# Minibinder substitutions against a DJ-1/PfpI family protein

The target was a DJ-1/PfpI family protein from Erysipelotrichaceae.

Target sequence: MKAAVLLANGVEEAESVTIVDFLRRAAILCTTFSVDEREITGMQGIRFFADEKLNDSIFDYDMLVVPGGRESIVRFQTDPKVLEILQRFNEEGKWVCAMCSGTRMLEAGDVIQRGRVTGYTGYEEQLKSGVFTDRIVERDGNLITSQGPATAYPFAFALIEAFGQDTTTLKERLMYSFAKGV

Starting minibinder sequence: GLEAVKEAAYIVATAIAFGFDADEHIKNAKALLDKEGLELFDEFLKDLKAELDKAREETKGKDDDVIFEALFAVVAKEVGKFHEKYKAAQARNN

Backbone model:
């Protein structure tokens, strides 16, 4: 079981890095795909490298993850290849996961189909194809969605659990329950 | 199909909203459309440009996040209106 994470310039670094970090801690093969160059500059100016430039090997993956951002979402939504990837993952019953502004891609790719979704604040008007909820993480069928940068931890745990892994030990090692008490 | 038309409209609207060259995207979208669809699409482009100009004026001088959300709100609204009109038109012609 392996996960593909889409990246582009202007991606939300906290979301992106948290997703990749937690999946890899769970020993899930996780590959980052940049829609352009491998070198990424995120929304806050943090520079890092994607594992690969986007290519058709992404269709061999079991989970697609779309982090939030600003410029990255524009780049994704103007790219027919990105929309095709979303649709094929959905049509094949694979995991389609997005958070924050990345959830716009689910509407643009027409993959919600009246399912329950959550997203960034105020997105009920933006995700009209679905039933918008205020859950921190929403899972409906093959869709997993979450709200904003602060919800990246529970989002990542839900991704790991979608692959059938228990997250109890990982949450302990991350001191998650201790930190939630603040 | 209806799905492909909606997708193409999103691509066109996003390109126009954020100042990218939309010419090829418009050409590709029009290739999916019959005569009635083309009339609806021309109306959509006209309305989209007007609503984007309004949103740009209303957010002039504000933070990038405010501008981003306002422009994408117009994109979502105008694509939705076009898609519902196109869907209704296709249903009448069956």
């Amino acid at each position: 079981m392996k996960a593909a994470v889409l990246l582009a310039n202007g991606v939300e670094e906290a979301e992106s890095v948290t997703i990749v970090d937690f999946l890899r801690r769970a020993a899930i093969l996780c590959t980052t795909f940049s829609v352009d160059e491998r070198e990424i500059t995120g929304m806050q100016g943090i520079r890092f490298f994607a594992d690969e430039k986007l290519n058709d090997s992404i269709f061999d993956y079991d989970m697609l993850v779309v982090p939030g951002g600003r410029e990255s979402i524009v780049r994704f939504q103007t790219d027919p290849k990105v929309l095709e990837i979303l649709q094929r993952f959905n049509e094949e019953g694979k995991w389609v996961c997005a958070m924050c502004s990345g959830t716009r891609m689910l509407e643009a790719g027409d993959v919600i189909q009246r399912g329950r979704v959550t997203g960034y604040t105020g997105y009920e008007e933006q995700l009209k194809s679905g039933v918008f909820t205020d859950r921190i993480v929403e899972r409906d069928g093959n869709l997993i969605t979450s709200q904003g940068p602060a919800t990246a931890y529970p989002f990542a745990f839900a991704l790991i659990e979608a692959f059938g892994q228990d997250t109890t030990t990982l949450k302990e090692r991350l001191m998650y329950s201790f930190a939630k008490g603040v | 199909g209806l799905e492909a038309v909606k997708e193409a409209a999103y691509i066109v609207a996003t390109a126009i909203a954020f100042g990218f060259d939309a010419d090829e995207h418009i050409k590709n979208a029009k290739a999916l459309l019959d005569k009635e669809g083309l009339e609806l699409f021309d109306e959509f482009l006209k309305d989209l440009k007007a609503e984007l100009d309004k949103a740009r004026e209303e957010t002039k001088g504000k933070d990038d996040d405010v501008i981003f959300e306002a422009l994408f709100a117009v994109v979502a609204k105008e694509v939705g209106k076009f898609h519902e009109k196109y869907k209704a038109a296709q249903a009448r012609n069956n």

All structures and binding outcomes described here were predicted by computation, not measured.

## Trial 1: F68Y and F72W

With F68Y and F72W in helix 4, predicted binding was much weaker than for the starting design, which remained the parent. In the parent, binder Phe68 lay against target Arg70, and Phe72 sat among target Ile73, Val74, Gln77 and Arg104. The variant could not be placed reliably on the target. A larger ring may have fitted poorly, but the two substitutions could not be judged separately.

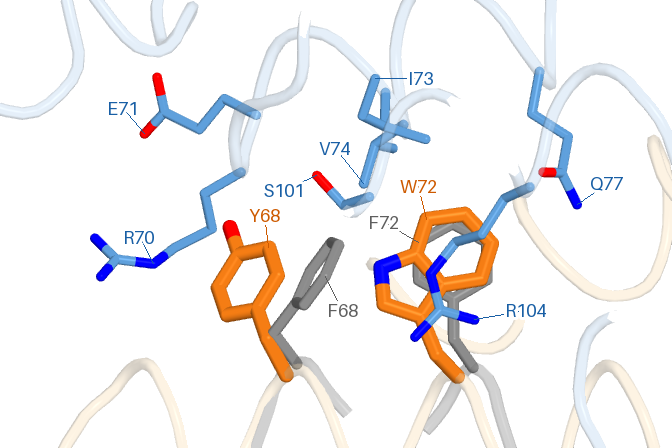
F68Y and F72W near target Arg70, Ile73, Val74, Gln77 and Arg104, with old side chains in gray, new ones in orange and target residues in blue. Throughout, dashed lines are the polar contacts of just the one model drawn; the text counts only contacts that most of the models share.

## Trial 2: I11Q

The helix 1 substitution I11Q was computed to be strongly unfavorable. Binder Ile11 had covered target Thr78, Pro80 and Leu83, and with glutamine there was no dependable model of the complex. This largely nonpolar patch probably offered too little to offset the cost of burying an amide.

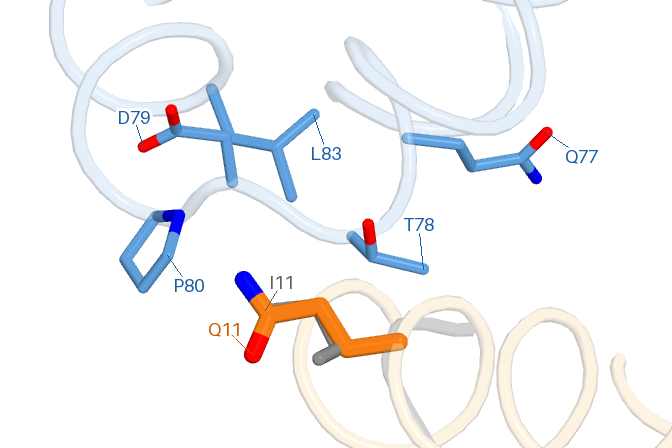
I11Q beside target Thr78, Pro80 and Leu83.

## Trial 3: F68E

F68E made predicted binding much weaker. It removed the binder ring that rested on target Arg70 and left the binding mode uncertain. Although glutamate can pair with arginine, the result suggested that a broad aromatic face mattered more here, perhaps because binder Asp65 already supplied a salt bridge to that arginine.

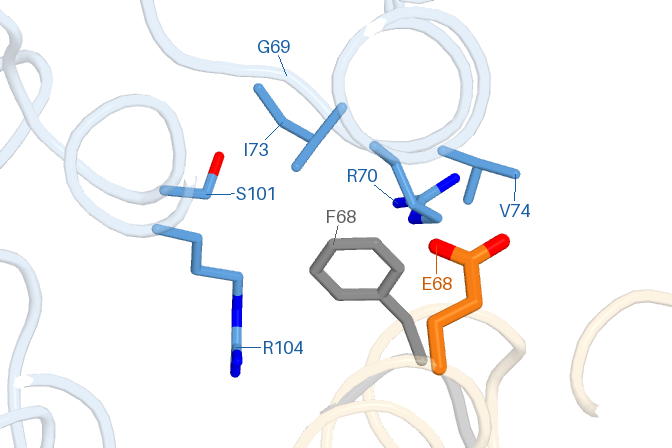
F68E laid onto the parent's pose, near target Arg70, Ile73 and Val74.

## Trial 4: E7Q and E69G

Combining E7Q with E69G left predicted binding about the same, and the parent was kept. Binder Gln7 still touched target Leu83 and added a hydrogen bond to the backbone of target Gly109. Binder Gly69 gave up the glutamate's salt bridge to target Arg104 and hydrogen bond to target Tyr123. A gain may have offset a loss, or neither substitution may have mattered much.

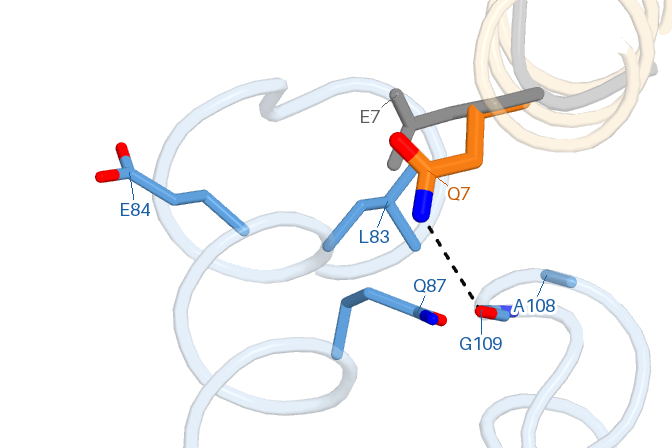
E7Q with target Leu83, Gln87 and Gly109.

## Trial 5: F18L

Predicted binding was far weaker after F18L in helix 1. Binder Phe18 had leaned on target Val74, and the leucine variant yielded no trustworthy pose. Since leucine is also hydrophobic, the reach or flat shape of the ring was probably what counted.

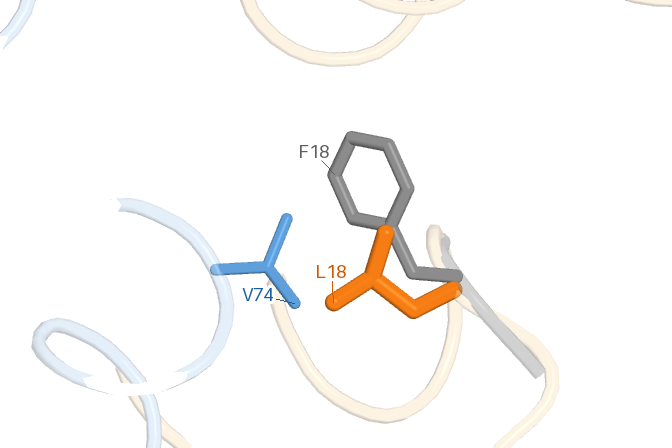
F18L superimposed on the parent's pose, next to target Val74.

## Trial 6: E3K and F72Y

Together, E3K and F72Y were computed to be highly unfavorable. Binder Glu3 had been close to the like-charged target Asp110, so lysine could in principle have relieved a repulsion. Tyrosine, however, added a hydroxyl to the binder ring that met target Ile73 and Val74. Poor accommodation of that hydroxyl was a plausible cause, though the pose was too uncertain to show it and neither substitution was tested alone.

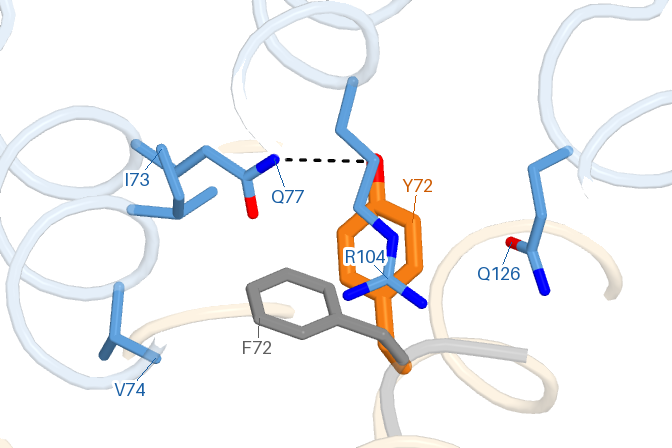
F72Y among target Ile73, Val74, Gln77 and Arg104.

## Trial 7: E3S and E7W

With E3S and E7W in helix 1, predicted binding was much stronger, and this variant became the parent. Binder Ser3 hydrogen-bonded to target Asp110, where glutamate had presented a like charge. Binder Trp7 kept the contact with target Leu83, extended over target Glu84, Gln87 and Gly109, and hydrogen-bonded to the Gly109 backbone. Binder Lys6 also gained a hydrogen bond to the backbone of target Glu107. Removing negative charge near an acidic surface and adding packing may both have helped, but the share of each substitution was unknown.

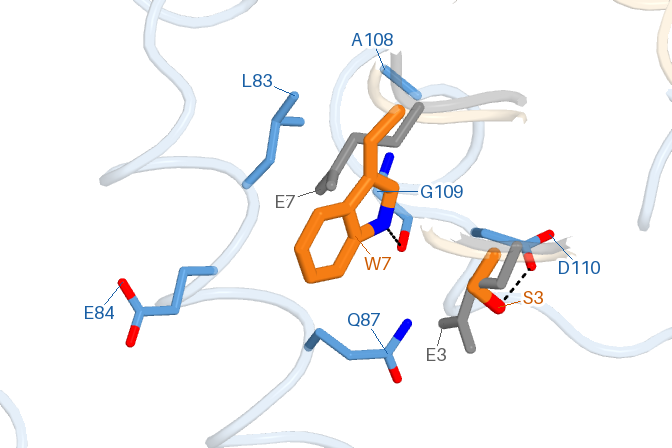
E3S and E7W facing target Leu83, Glu84, Gln87, Gly109 and Asp110.

## Trial 8: W7V

W7V was computed to be favorable and was carried forward. Binder Val7 retained packing against target Leu83 and Gly109, but lost the tryptophan's backbone hydrogen bond and its reach to target Glu84 and Gln87. Binder Ser3 picked up a hydrogen bond to target Gln87, while Lys6 lost its bond to the target Glu107 backbone. A compact nonpolar side chain apparently suited this spot better despite covering less of it, possibly by leaving Gln87 free to meet the serine.

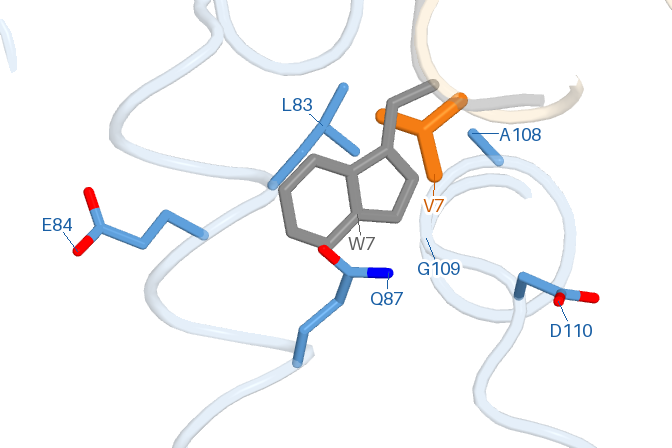
W7V beside target Leu83, Gln87 and Gly109.

## Trial 9: L2Y

L2Y was computed to be roughly neutral and was not retained. Neither leucine nor tyrosine at this binder position made a lasting contact with the target, which probably explained the lack of effect.

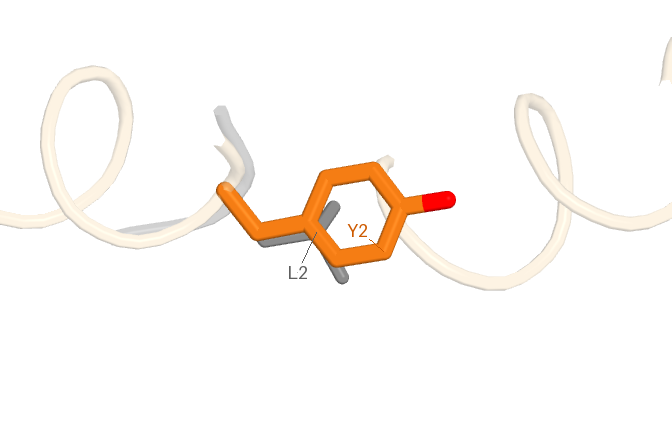
L2Y, with no target residue near enough to be drawn.

## Trial 10: E69D

Predicted binding was essentially unchanged by E69D, so the parent kept glutamate. The shorter binder Asp69 preserved the salt bridge to target Arg104 but lost the hydrogen bond to target Tyr123. That bond therefore seemed to contribute little, consistent with trial 4.

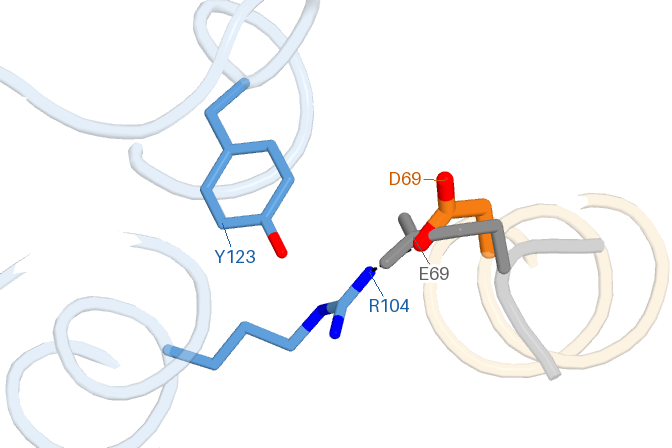
E69D with target Arg104 and Tyr123.

## Trial 11: T14I and F72M

Pairing T14I with F72M gave much weaker predicted binding. Binder Ile14 still touched target Gln77 and Thr78, but lacked the threonine's hydrogen bond to Gln77 and contact with target Val74. Binder Met72 lay against target Arg104 and hydrogen-bonded to it through the backbone, yet no longer reached target Ile73 or Val74. Binder Phe68 gained a contact with that isoleucine. Both substitutions withdrew packing from Val74, and either could have caused the decline.

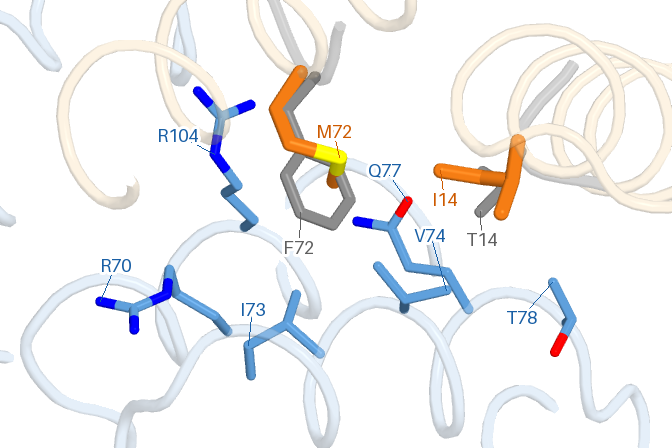
T14I and F72M around target Ile73, Val74, Gln77, Thr78 and Arg104.

## Trial 12: T14P and E69Y

The combination of T14P and E69Y was computed to be strongly unfavorable. Binder Pro14 lost the contact with target Val74 and the hydrogen bond to target Gln77. Binder Tyr69 exchanged the glutamate's bonds to target Arg104 and Tyr123 for packing on Tyr123 and a hydrogen bond to the target Gly122 backbone.

Proline may also have distorted helix 1, because contacts changed well away from it. Binder Leu2 now met target Gln87, Gly109 and Asp110, while binder Ser3 lost its hydrogen bonds to the target and Lys6 its bond to target Ser129.

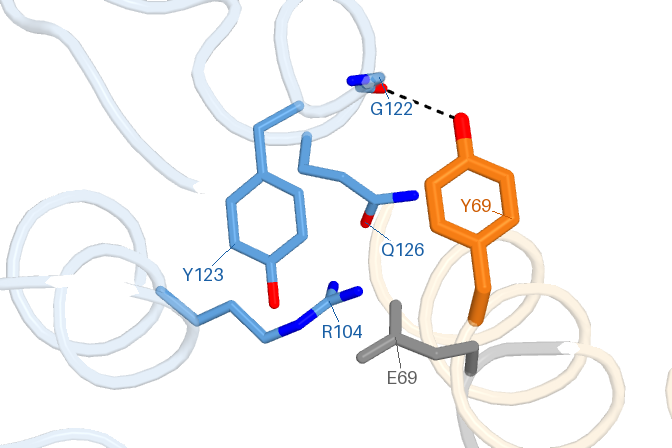
E69Y near target Arg104, Gly122 and Tyr123.

## Trial 13: D64K and F72D

Predicted binding was weaker with D64K and F72D. Binder Asp64 had been near the like-charged target Glu71, but Lys64 faced a like charge of its own in target Arg70. Binder Asp72 formed a salt bridge with target Arg104 while abandoning target Ile73 and Val74. Binder Ser3, Tyr10 and Glu69 also lost interactions with target Gln87, Gln77 and Tyr123, respectively. The new ion pair appeared insufficient to cover these combined costs.

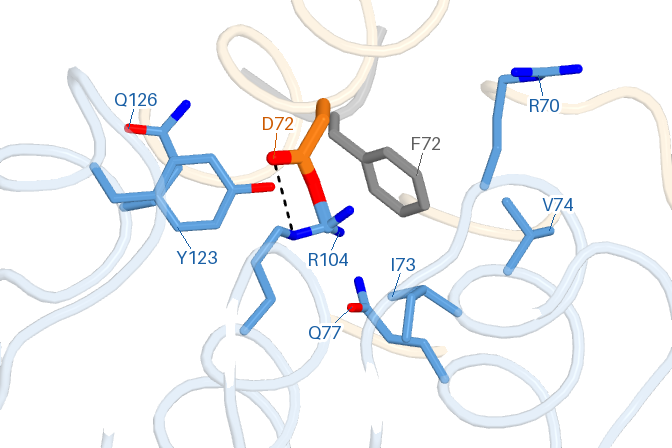
F72D among target Ile73, Val74, Gln77 and Arg104.

## Trial 14: S3R and V75I

S3R together with V75I made no clear difference to predicted binding, and neither was kept. Binder Arg3 formed salt bridges with target Glu91 and Asp110 and hydrogen-bonded to the Asp110 backbone, but lost the serine's hydrogen bond to target Gln87. Binder residue 75 only grazed target Gln77 as either valine or isoleucine. The salt bridges may have gained little because immobilizing and desolvating a long charged side chain is costly.

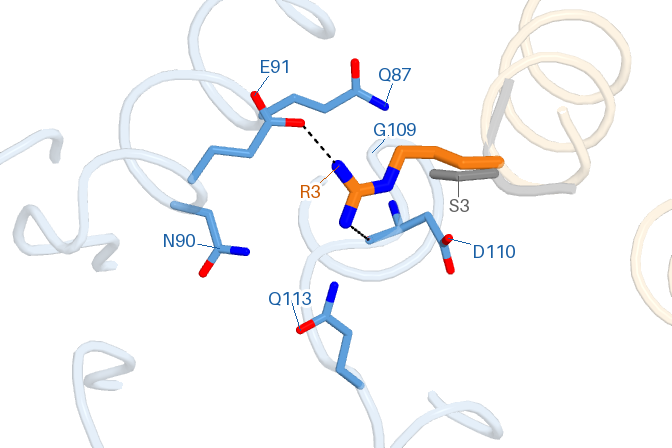
S3R facing target Gln87, Glu91 and Asp110.

## Trial 15: T14N and F68W

T14N and F68W led to far weaker predicted binding. Binder Asn14 touched only target Gln77, without the hydrogen bond or the packing on target Val74 and Thr78. Binder Trp68 met target Arg70, Glu71 and Val74, just as phenylalanine had in the parent. Elsewhere, binder Tyr10 parted from target Gln77 and binder Asp64 from target Arg70. The losses at position 14 offered one explanation, although the bulkier ring could also have shifted the interface.

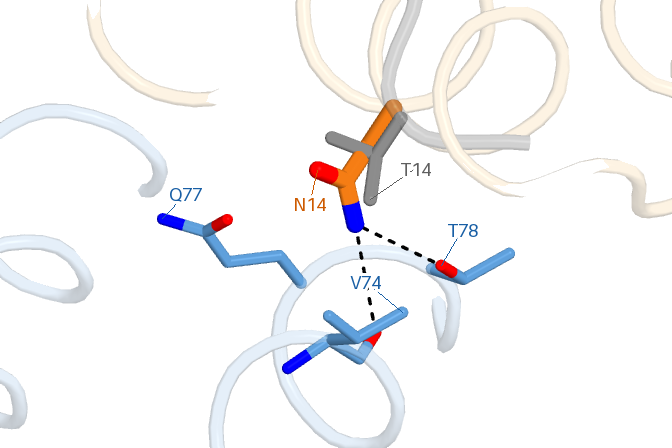
T14N beside target Val74, Gln77 and Thr78.

## Trial 16: S3R and V7I

When combined, S3R and V7I were computed to be unfavorable. Binder Arg3 again paired with target Glu91 and Asp110, this time without the backbone hydrogen bond. Binder Ile7 kept the valine's contacts and also reached target Gln87. Because S3R had been tolerated in trial 14, the fit of isoleucine was the likelier problem, perhaps through crowding beside the arginine, but V7I was not tested alone.

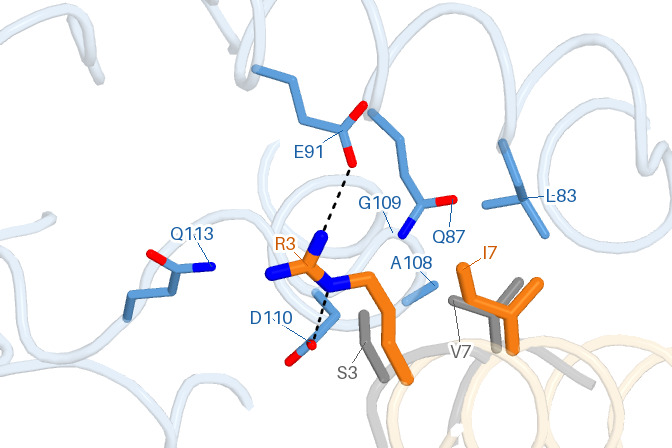
S3R and V7I with target Leu83, Gln87, Glu91, Gly109 and Asp110.

## Trial 17: F20L and F68Y

Predicted binding was stronger with F20L and F68Y, and both were retained. In a binder loop, Phe20 had rested on target Val74, whereas Leu20 only brushed target Val74 and Thr78. Binder Tyr68 kept the phenylalanine's contacts with target Arg70, Glu71 and Val74. These contacts did not explain the gain or show which substitution produced it. The tolerance of Tyr68 did suggest that F72W had been the main liability in trial 1, although the parent differed.

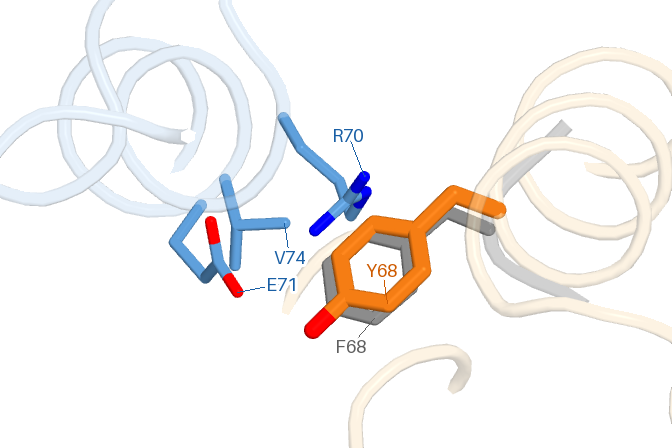
F68Y against target Arg70, Glu71 and Val74.

## The best design

The trial 17 variant ranked highest. It carried E3S, E7V, F20L and F68Y relative to the start, its predicted binding was much stronger, and its interface was modelled with confidence.

Final sequence: GLSAVKVAAYIVATAIAFGLDADEHIKNAKALLDKEGLELFDEFLKDLKAELDKAREETKGKDDDVIYEALFAVVAKEVGKFHEKYKAAQARNN

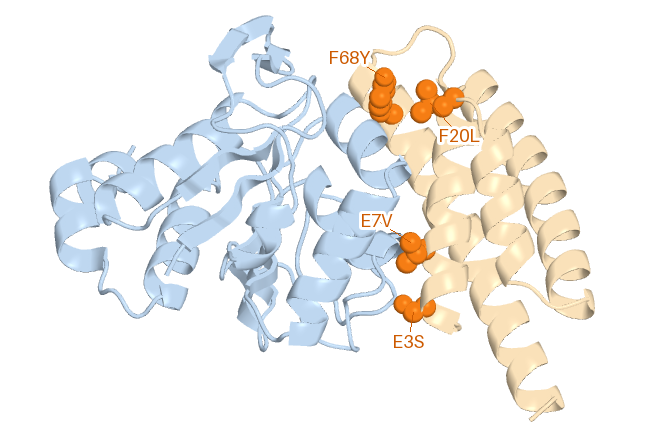
The whole final complex, with the target in pale blue, the binder in pale orange and side chains that differ from the start as orange spheres.

## What the target wants from a binder

The predictions favored a largely nonpolar center built from binder helices 1 and 4. Ile11 covered target Thr78, Pro80 and Leu83, Phe18 met target Val74, and an aromatic residue at binder position 68, phenylalanine or tyrosine, lay on target Arg70. Single substitutions supported each of these preferences. Binder Thr14 combined packing with a hydrogen bond to target Gln77, and binder Phe72 spanned target Ile73, Val74 and Arg104. Every variant that replaced either had weaker predicted binding, though always alongside another substitution.

Near the start of helix 1, the predictions favored a small hydrogen-bonding serine at position 3, facing target Gln87 and Asp110, and a compact valine at position 7, against target Leu83 and Gly109. Binder Lys6 paired with target Glu107 and Asp110, binder Asp65 paired with target Arg70, and binder Tyr10 lay over target Gln77, Glu107 and Ala108, but none was varied. Binder position 69 accepted either acidic residue opposite target Arg104.

The predictions argued against glutamine at position 11, leucine at 18 and glutamate at 68, and more tentatively against isoleucine at 7 and the replacements tried at 14 and 72. They gave no support to trading nonpolar packing for an extra salt bridge.